User: The target is a bacterial EthD domain-containing protein.

Target sequence: MSSRYFFTAAMDIAESKEEEFNDIYEKEHIPYLTDVPGVISIARFTTQPLKMILGGEEKEIVIEGQPKHTAVYEIESPEVLLSDGWAQSVDKGRWSTNIRPHTFNRRHVLFKKTSI

Starting minibinder: MSPEERDKRRKEVLKAIEKMLREMQAMLEEVEREGGEEDKELIADMREALRNARKVRKQVEQAIGDPEINYDNVLDAYRYMVRKYEEWKRRKQ

A model of the two together, with the target as the first chain:
């Protein structure tokens, strides 16, 4: 149990729905998914402009197609994403009816922590 | 899955998405043609959903992202539009 997995669910949201998306994500979707057995923590992020020094020069780094919103789920194992608890909780509340149809550019990645 | 199998699946997904987009366009055009002032918000929502679903088709064309996720994405938008369209049709009767 010393290793942990991180599942990233990234997406864009229809501009007209973004305020509701943020509200429902925080007030309903995260709480429901936090209660799923094996979900350790959930945090949300927005993609930011990136500049860095490369070859001694400041460069702006642009990743085409990177979604604006990313939720990172720390989970005990990949099987959490296949569990009945996950399947039921992801559909609870207003997420499935009010938000999911308006999301696009969905990117999902699973990471295994390899640092000790 | 081989590169050939992945490409075949992507093309199957693209074809299915294109069919859904054509149906979404037809539903939108009917509401635009036969709707009234009370349908302005619905029309705006349908236009936005279709515009965003077309962005997903473009990603599939460019082999960007997972084809199953992209298919599910457009399917969600399509089902939403069908639901709104059927609600609108019932209200018109």

All structures, and all gains, losses or ties in binding, are computed rather than measured.

Binder K55, in helix 2, only grazes target F104. Does K55->I disrupt association with the target?

Model: No, predicted association is essentially unaffected. Isoleucine rests against the ring of target F104, a reasonable hydrophobic pairing, but the closer contact brings no clear advantage. The starting design remains the incumbent, the best design so far.

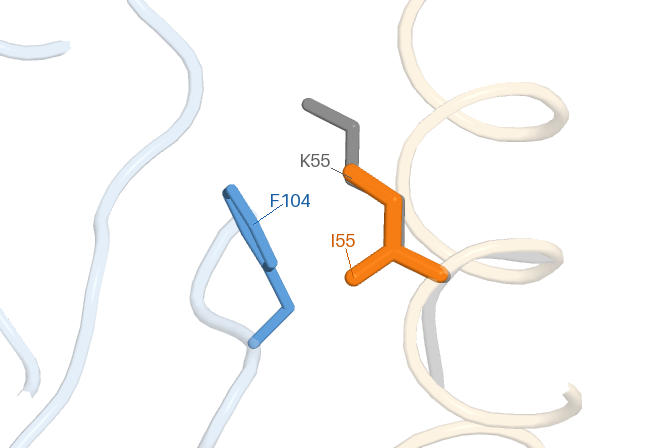
K55->I beside target F104, with the old side chain in gray, the new one in orange and target residues in blue. Throughout, dashed lines are the polar contacts of just the one model drawn; only those that persist from model to model count as bonds in the text.

User: Binder D45 in helix 2 forms a salt bridge with target K17, while binder D76 in helix 3 lies against target R100 and pairs with R106. Do D45->L and D76->V together bring stronger binding than the incumbent's?

Model: No, predicted binding weakens. L45 only brushes target K17, and V76 sits against target R100 and P101. Neither can balance a positive charge, so losing both salt bridges is the likely cost, though their shares cannot be separated. The incumbent stays.

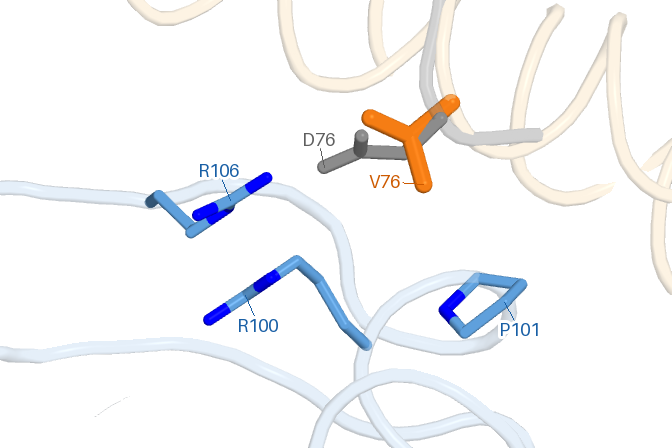
D76->V with target R100, P101 and R106.

User: Binder I64 sits in a loop, in marginal contact with target R107. Is the I64->V mutant a better binder than the incumbent?

Model: No, they are predicted to be on par. The smaller valine makes the same glancing contact, which suggests that little depends on the missing carbon. I64 is retained.

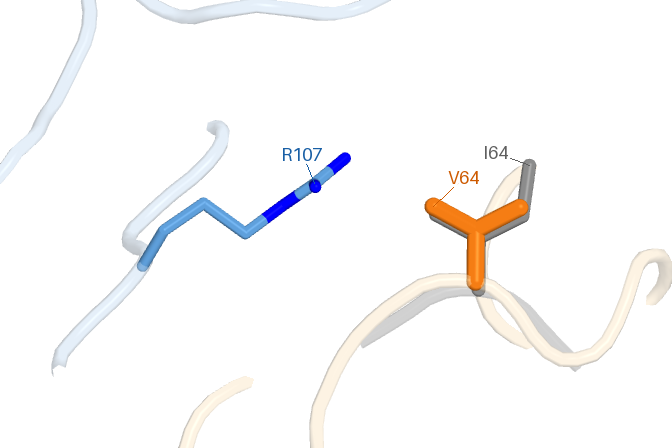
I64->V near target R107.

User: Binder E48, in helix 2, rests on target A14 and hydrogen bonds to the backbone of E15 and S16, as well as the S16 side chain. Is E48->R a stronger or weaker binder than the incumbent?

Model: Much weaker, by prediction. Arginine keeps a hydrogen bond to target S16, but the backbone bonds and A14 contact disappear, as does the bridge from binder D45 to target K17. A carboxylate can accept hydrogen bonds from backbone NH groups and arginine cannot, which probably explains much of the drop. E48 stays.

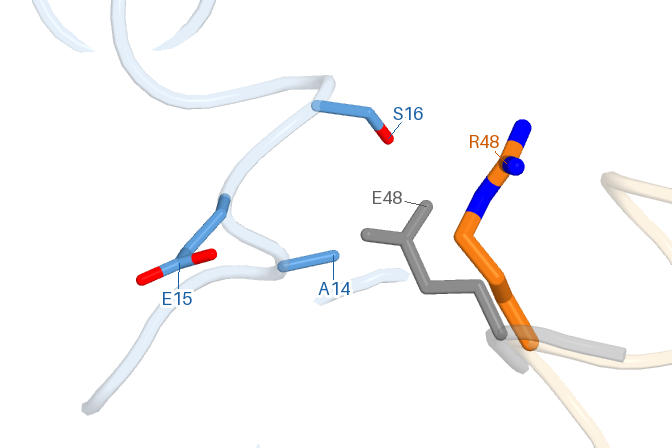
E48->R with target A14, E15 and S16.

User: Binder N73, in helix 3, hydrogen bonds to the backbone of target T103 and N105 and lies against F104 and R106. Claim: N73->W and the incumbent bind about equally. True or false?

Model: False; the mutant is predicted to bind far worse and is set aside. It cannot be placed reliably on the target, so its contacts are unknown. Plausibly, tryptophan is too bulky for a spot where a small amide reaches the target's backbone.

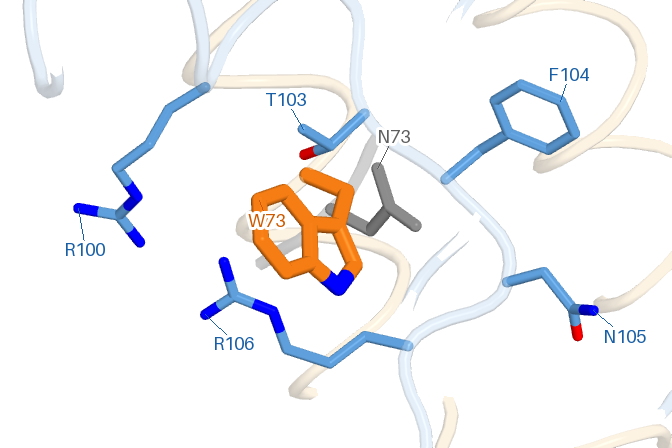
N73->W with target R100, T103, F104, N105 and R106.

User: Binder A49, in helix 2, has no consistent contact with the target. Does A49->L disrupt association?

Model: No, association is predicted to improve. Leucine reaches target H102, and its longer nonpolar side chain probably covers ring surface that alanine leaves exposed. This mutant becomes the incumbent.

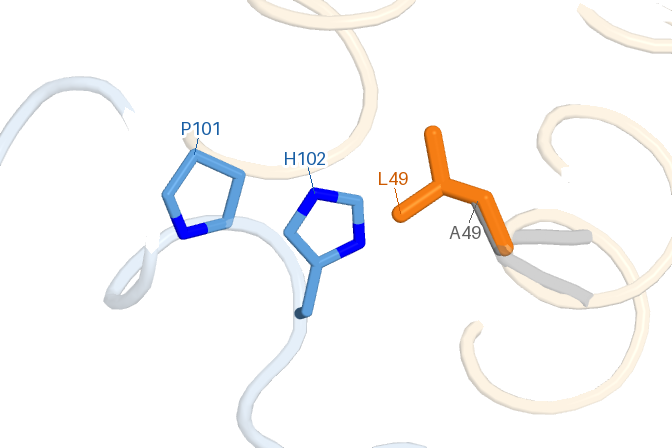
A49->L with target P101 and H102.

User: Binder L49 now leans on target H102, and binder Q59, also in helix 2, hydrogen bonds to target N105. Do L49->K and Q59->H bring stronger binding than the incumbent's?

Model: No, computed binding weakens sharply. K49 touches and hydrogen bonds to target H102, and H59 does likewise with target N105. Elsewhere, however, binder D45 loses its bridge to target K17, and binder R83 loses a hydrogen bond to the backbone of target T97. The added positive charge may unsettle the interface, but neither mutation can be blamed alone. Both are dropped.

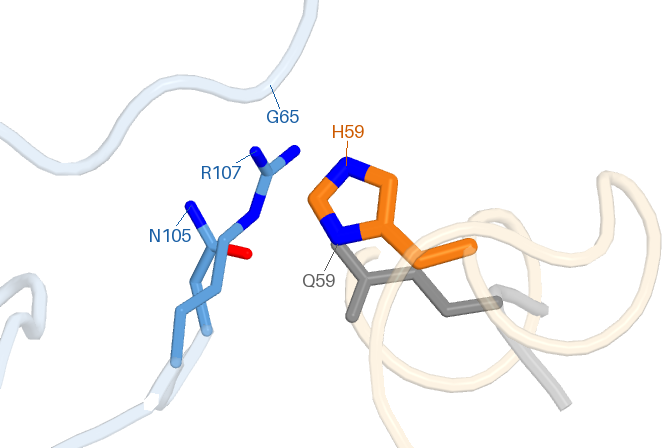
Q59->H with target G65, N105 and R107.

User: Binder E48 still holds the target's A14, E15 and S16. Is the E48->K version a better binder than the incumbent?

Model: No, it is predicted to be a much poorer one, and no dependable bound arrangement emerges. Like arginine, lysine reverses the charge near target K17 and cannot accept the backbone hydrogen bonds, so the two likely suffer for the same reason. The incumbent keeps E48.

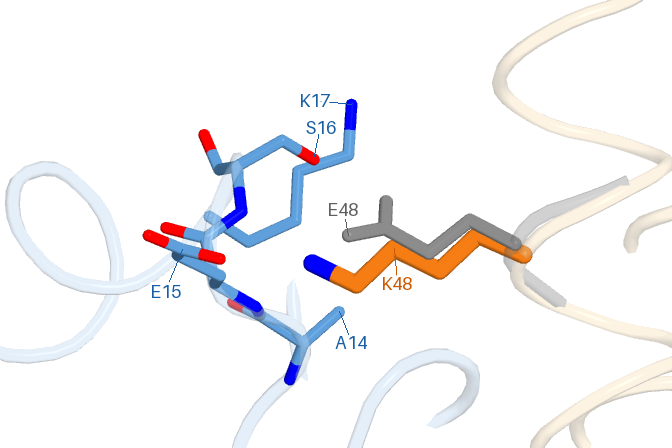
E48->K laid onto the incumbent's pose, with target A14, E15, S16 and K17.

User: Binder D45 pairs with target K17. Is D45->K a stronger or weaker binder than the incumbent?

Model: Far weaker in the predictions. K45 makes contact with target H102, but it puts a positive charge beside target K17, and the bond from binder R83 to target T97 is lost. Turning an attraction into a repulsion is the likely cause. The mutation is not kept.

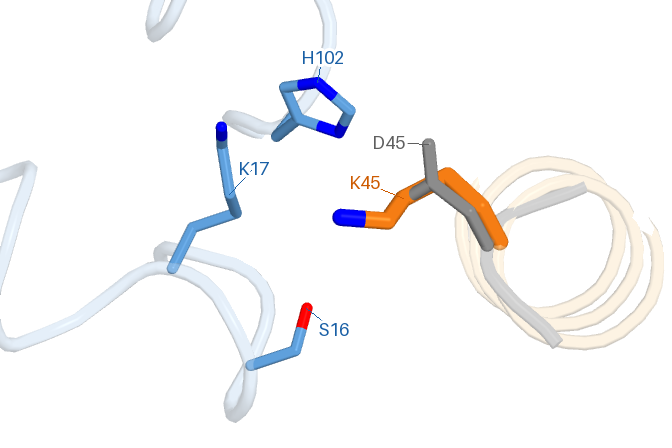
D45->K with target S16, K17 and H102.

User: Binder E48 bonds to target E15 and S16, and its neighbour L49 covers target H102. Claim: a mutant with E48->W and L49->P binds about as well as the incumbent. True or false?

Model: False; modelled binding is far worse, with no trustworthy placement to read contacts from. Tryptophan removes the carboxylate, and proline tends to distort a helix, so either or both could be responsible. The incumbent stands.

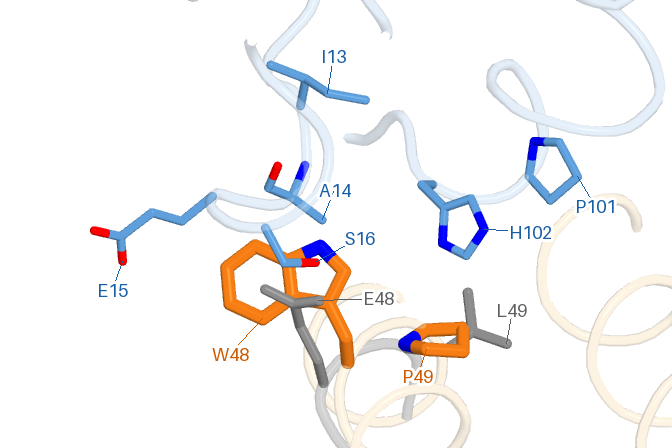
E48->W and L49->P laid onto the incumbent's pose, with target I13 to S16, P101 and H102.

User: In the incumbent, binder E48 reaches the target backbone at E15 and S16, while binder N73 reaches it at T103 and also touches target F104 and R106. Do E48->D and N73->M disrupt association?

Model: Yes, predicted association is severely disrupted, and the mutant's position on the target is uncertain. Aspartate keeps the charge but may be too short, while methionine lacks asparagine's hydrogen bonding amide. Because they change together, this does not show whether aspartate alone would be tolerated. Neither is carried forward.

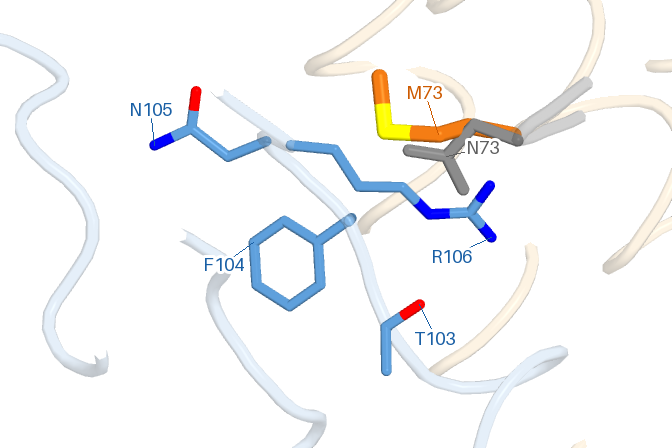
N73->M with target T103, F104, N105 and R106.

User: Binder D45 and E48 together engage the target's stretch from A14 to K17. Do D45->G and E48->N give stronger binding than the incumbent's?

Model: No, binding is expected to weaken greatly, and the predictions settle on no reliable complex. Both negative charges facing that stretch are gone, which probably costs the binder its hold there, and glycine may also loosen helix 2. The incumbent is unchanged.

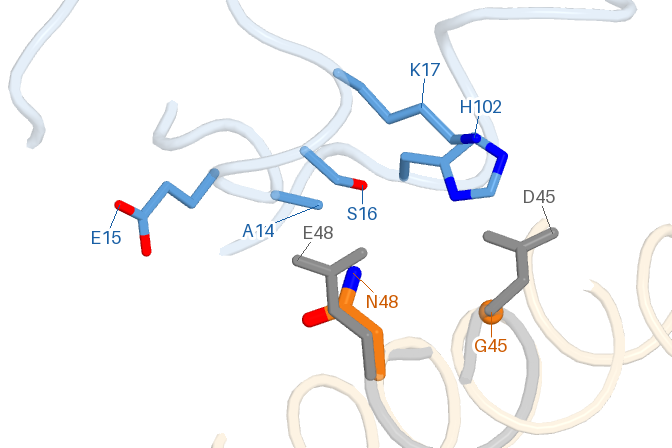
D45->G and E48->N laid onto the incumbent's pose, with target A14 to K17 and H102.

User: Binder L49 contacts target H102, and binder A77, in helix 3, just skims target P101. Is the version with L49->I and A77->Q a better binder than the incumbent?

Model: No, it is computed to be far poorer. I49 lies against target P101 and H102, and Q77 lightly meets target P101, T103 and F104, but the bridge from binder D45 to target K17 is lost. Isoleucine's different branching or glutamine's extra bulk may shift the fit, though the contacts do not say which. Both mutations are discarded.

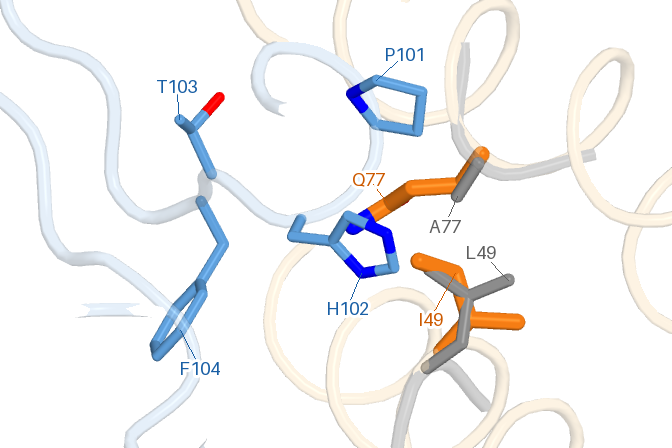
L49->I and A77->Q with target P101, H102, T103 and F104.

User: Binder D45 has its salt bridge to target K17, while binder V60, further along helix 2, has no lasting target contact. Is the mutant with D45->E and V60->T stronger or weaker than the incumbent?

Model: Stronger, according to the predictions. E45 keeps the bridge and also reaches target H102, while T60 still makes no regular contact. The same charge on a longer side chain is a plausible explanation, although neither mutation is tested alone. Both pass into the new incumbent.

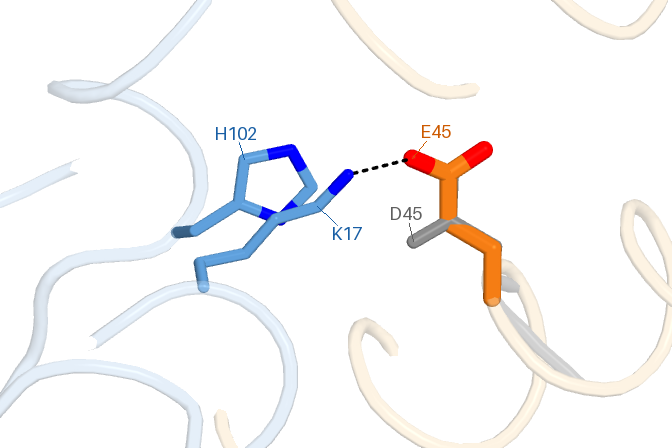
D45->E with target K17 and H102.

User: Binder E68, in helix 3, makes no sustained contact with the target. Claim: E68->D and the incumbent bind about equally. True or false?

Model: True, their predicted binding is about equal. Aspartate does not engage the target either, so shortening this acid presumably matters little. The incumbent keeps E68.

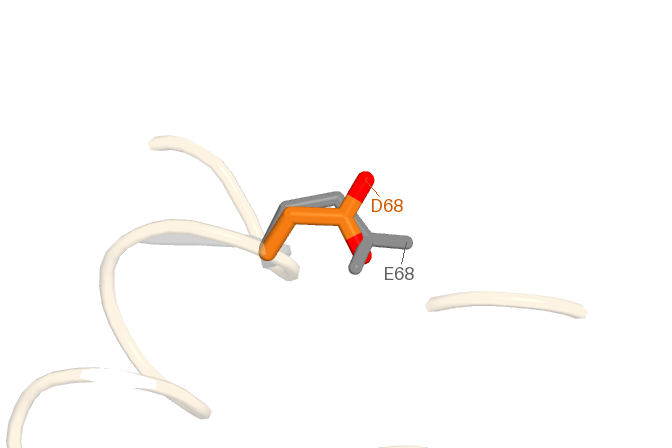
E68->D, with no target residue close enough to be drawn.

User: Binder A53, in helix 2, also lacks a stable target contact. Does A53->M disrupt association?

Model: No, predicted association is promoted, and this mutant becomes the incumbent. Methionine lightly touches target P101, T103 and F104, while binder K55 stops resting on F104. The flexible nonpolar side chain may fill spare room at the interface, but such faint contacts do not fully explain the gain.

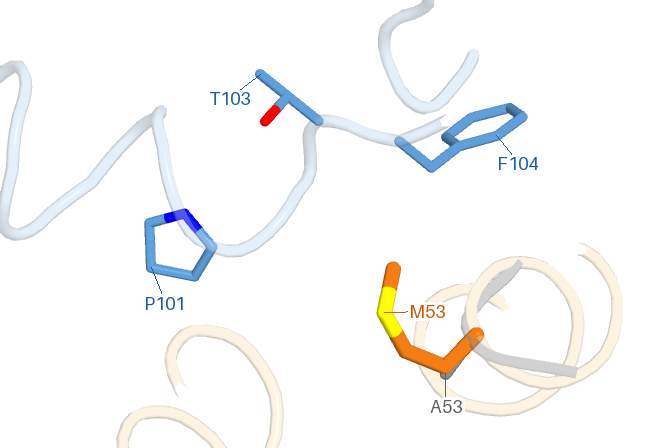
A53->M with target P101, T103 and F104.

User: Which design is best overall?

Model: The one carrying D45->E, A49->L, A53->M and V60->T. It is predicted to bind far better than the start, and its interface is modelled with confidence.

Final sequence: MSPEERDKRRKEVLKAIEKMLREMQAMLEEVEREGGEEDKELIAEMRELLRNMRKVRKQTEQAIGDPEINYDNVLDAYRYMVRKYEEWKRRKQ

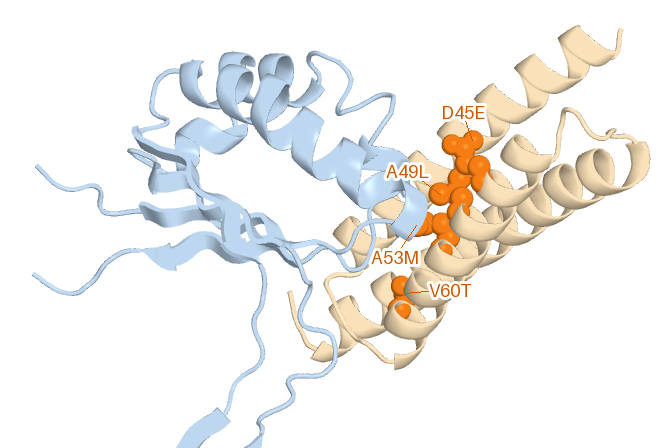
The whole final complex, with the target in pale blue, the binder in pale orange and side chains that differ from the start as orange spheres.

User: What does this target want from a binder?

Model: The predictions favor acids facing the target's A14 to K17 stretch. Binder position 48 does best as glutamate, accepting hydrogen bonds from target E15 and S16. Position 45 favors a negative charge for target K17, and glutamate there also reaches H102.

Along target P101 to F104, they favor nonpolar side chains longer than alanine, namely leucine at binder position 49 and methionine at 53, together with the small polar N73 bonding to the backbone of target T103.

In the final model, binder D72 and D76 also pair with target R100 and R106. Binder N52 and V56 meet target F104, Y80 lies on target P101 and H102, I69 rests on target R106 and H108, and Q59 and R83 hydrogen bond to target N105 and T97 respectively. None of these is mutated alone, so their individual importance is less certain.

The predictions argue against positive charge at binder positions 45 and 48 and against tryptophan's bulk at 73. The paired mutations also caution against stripping out interface acids or putting proline in helix 2. Conservative changes at 64 and 68 make little predicted difference, and new contacts are no sign of improvement when they come at the expense of the salt bridge to target K17.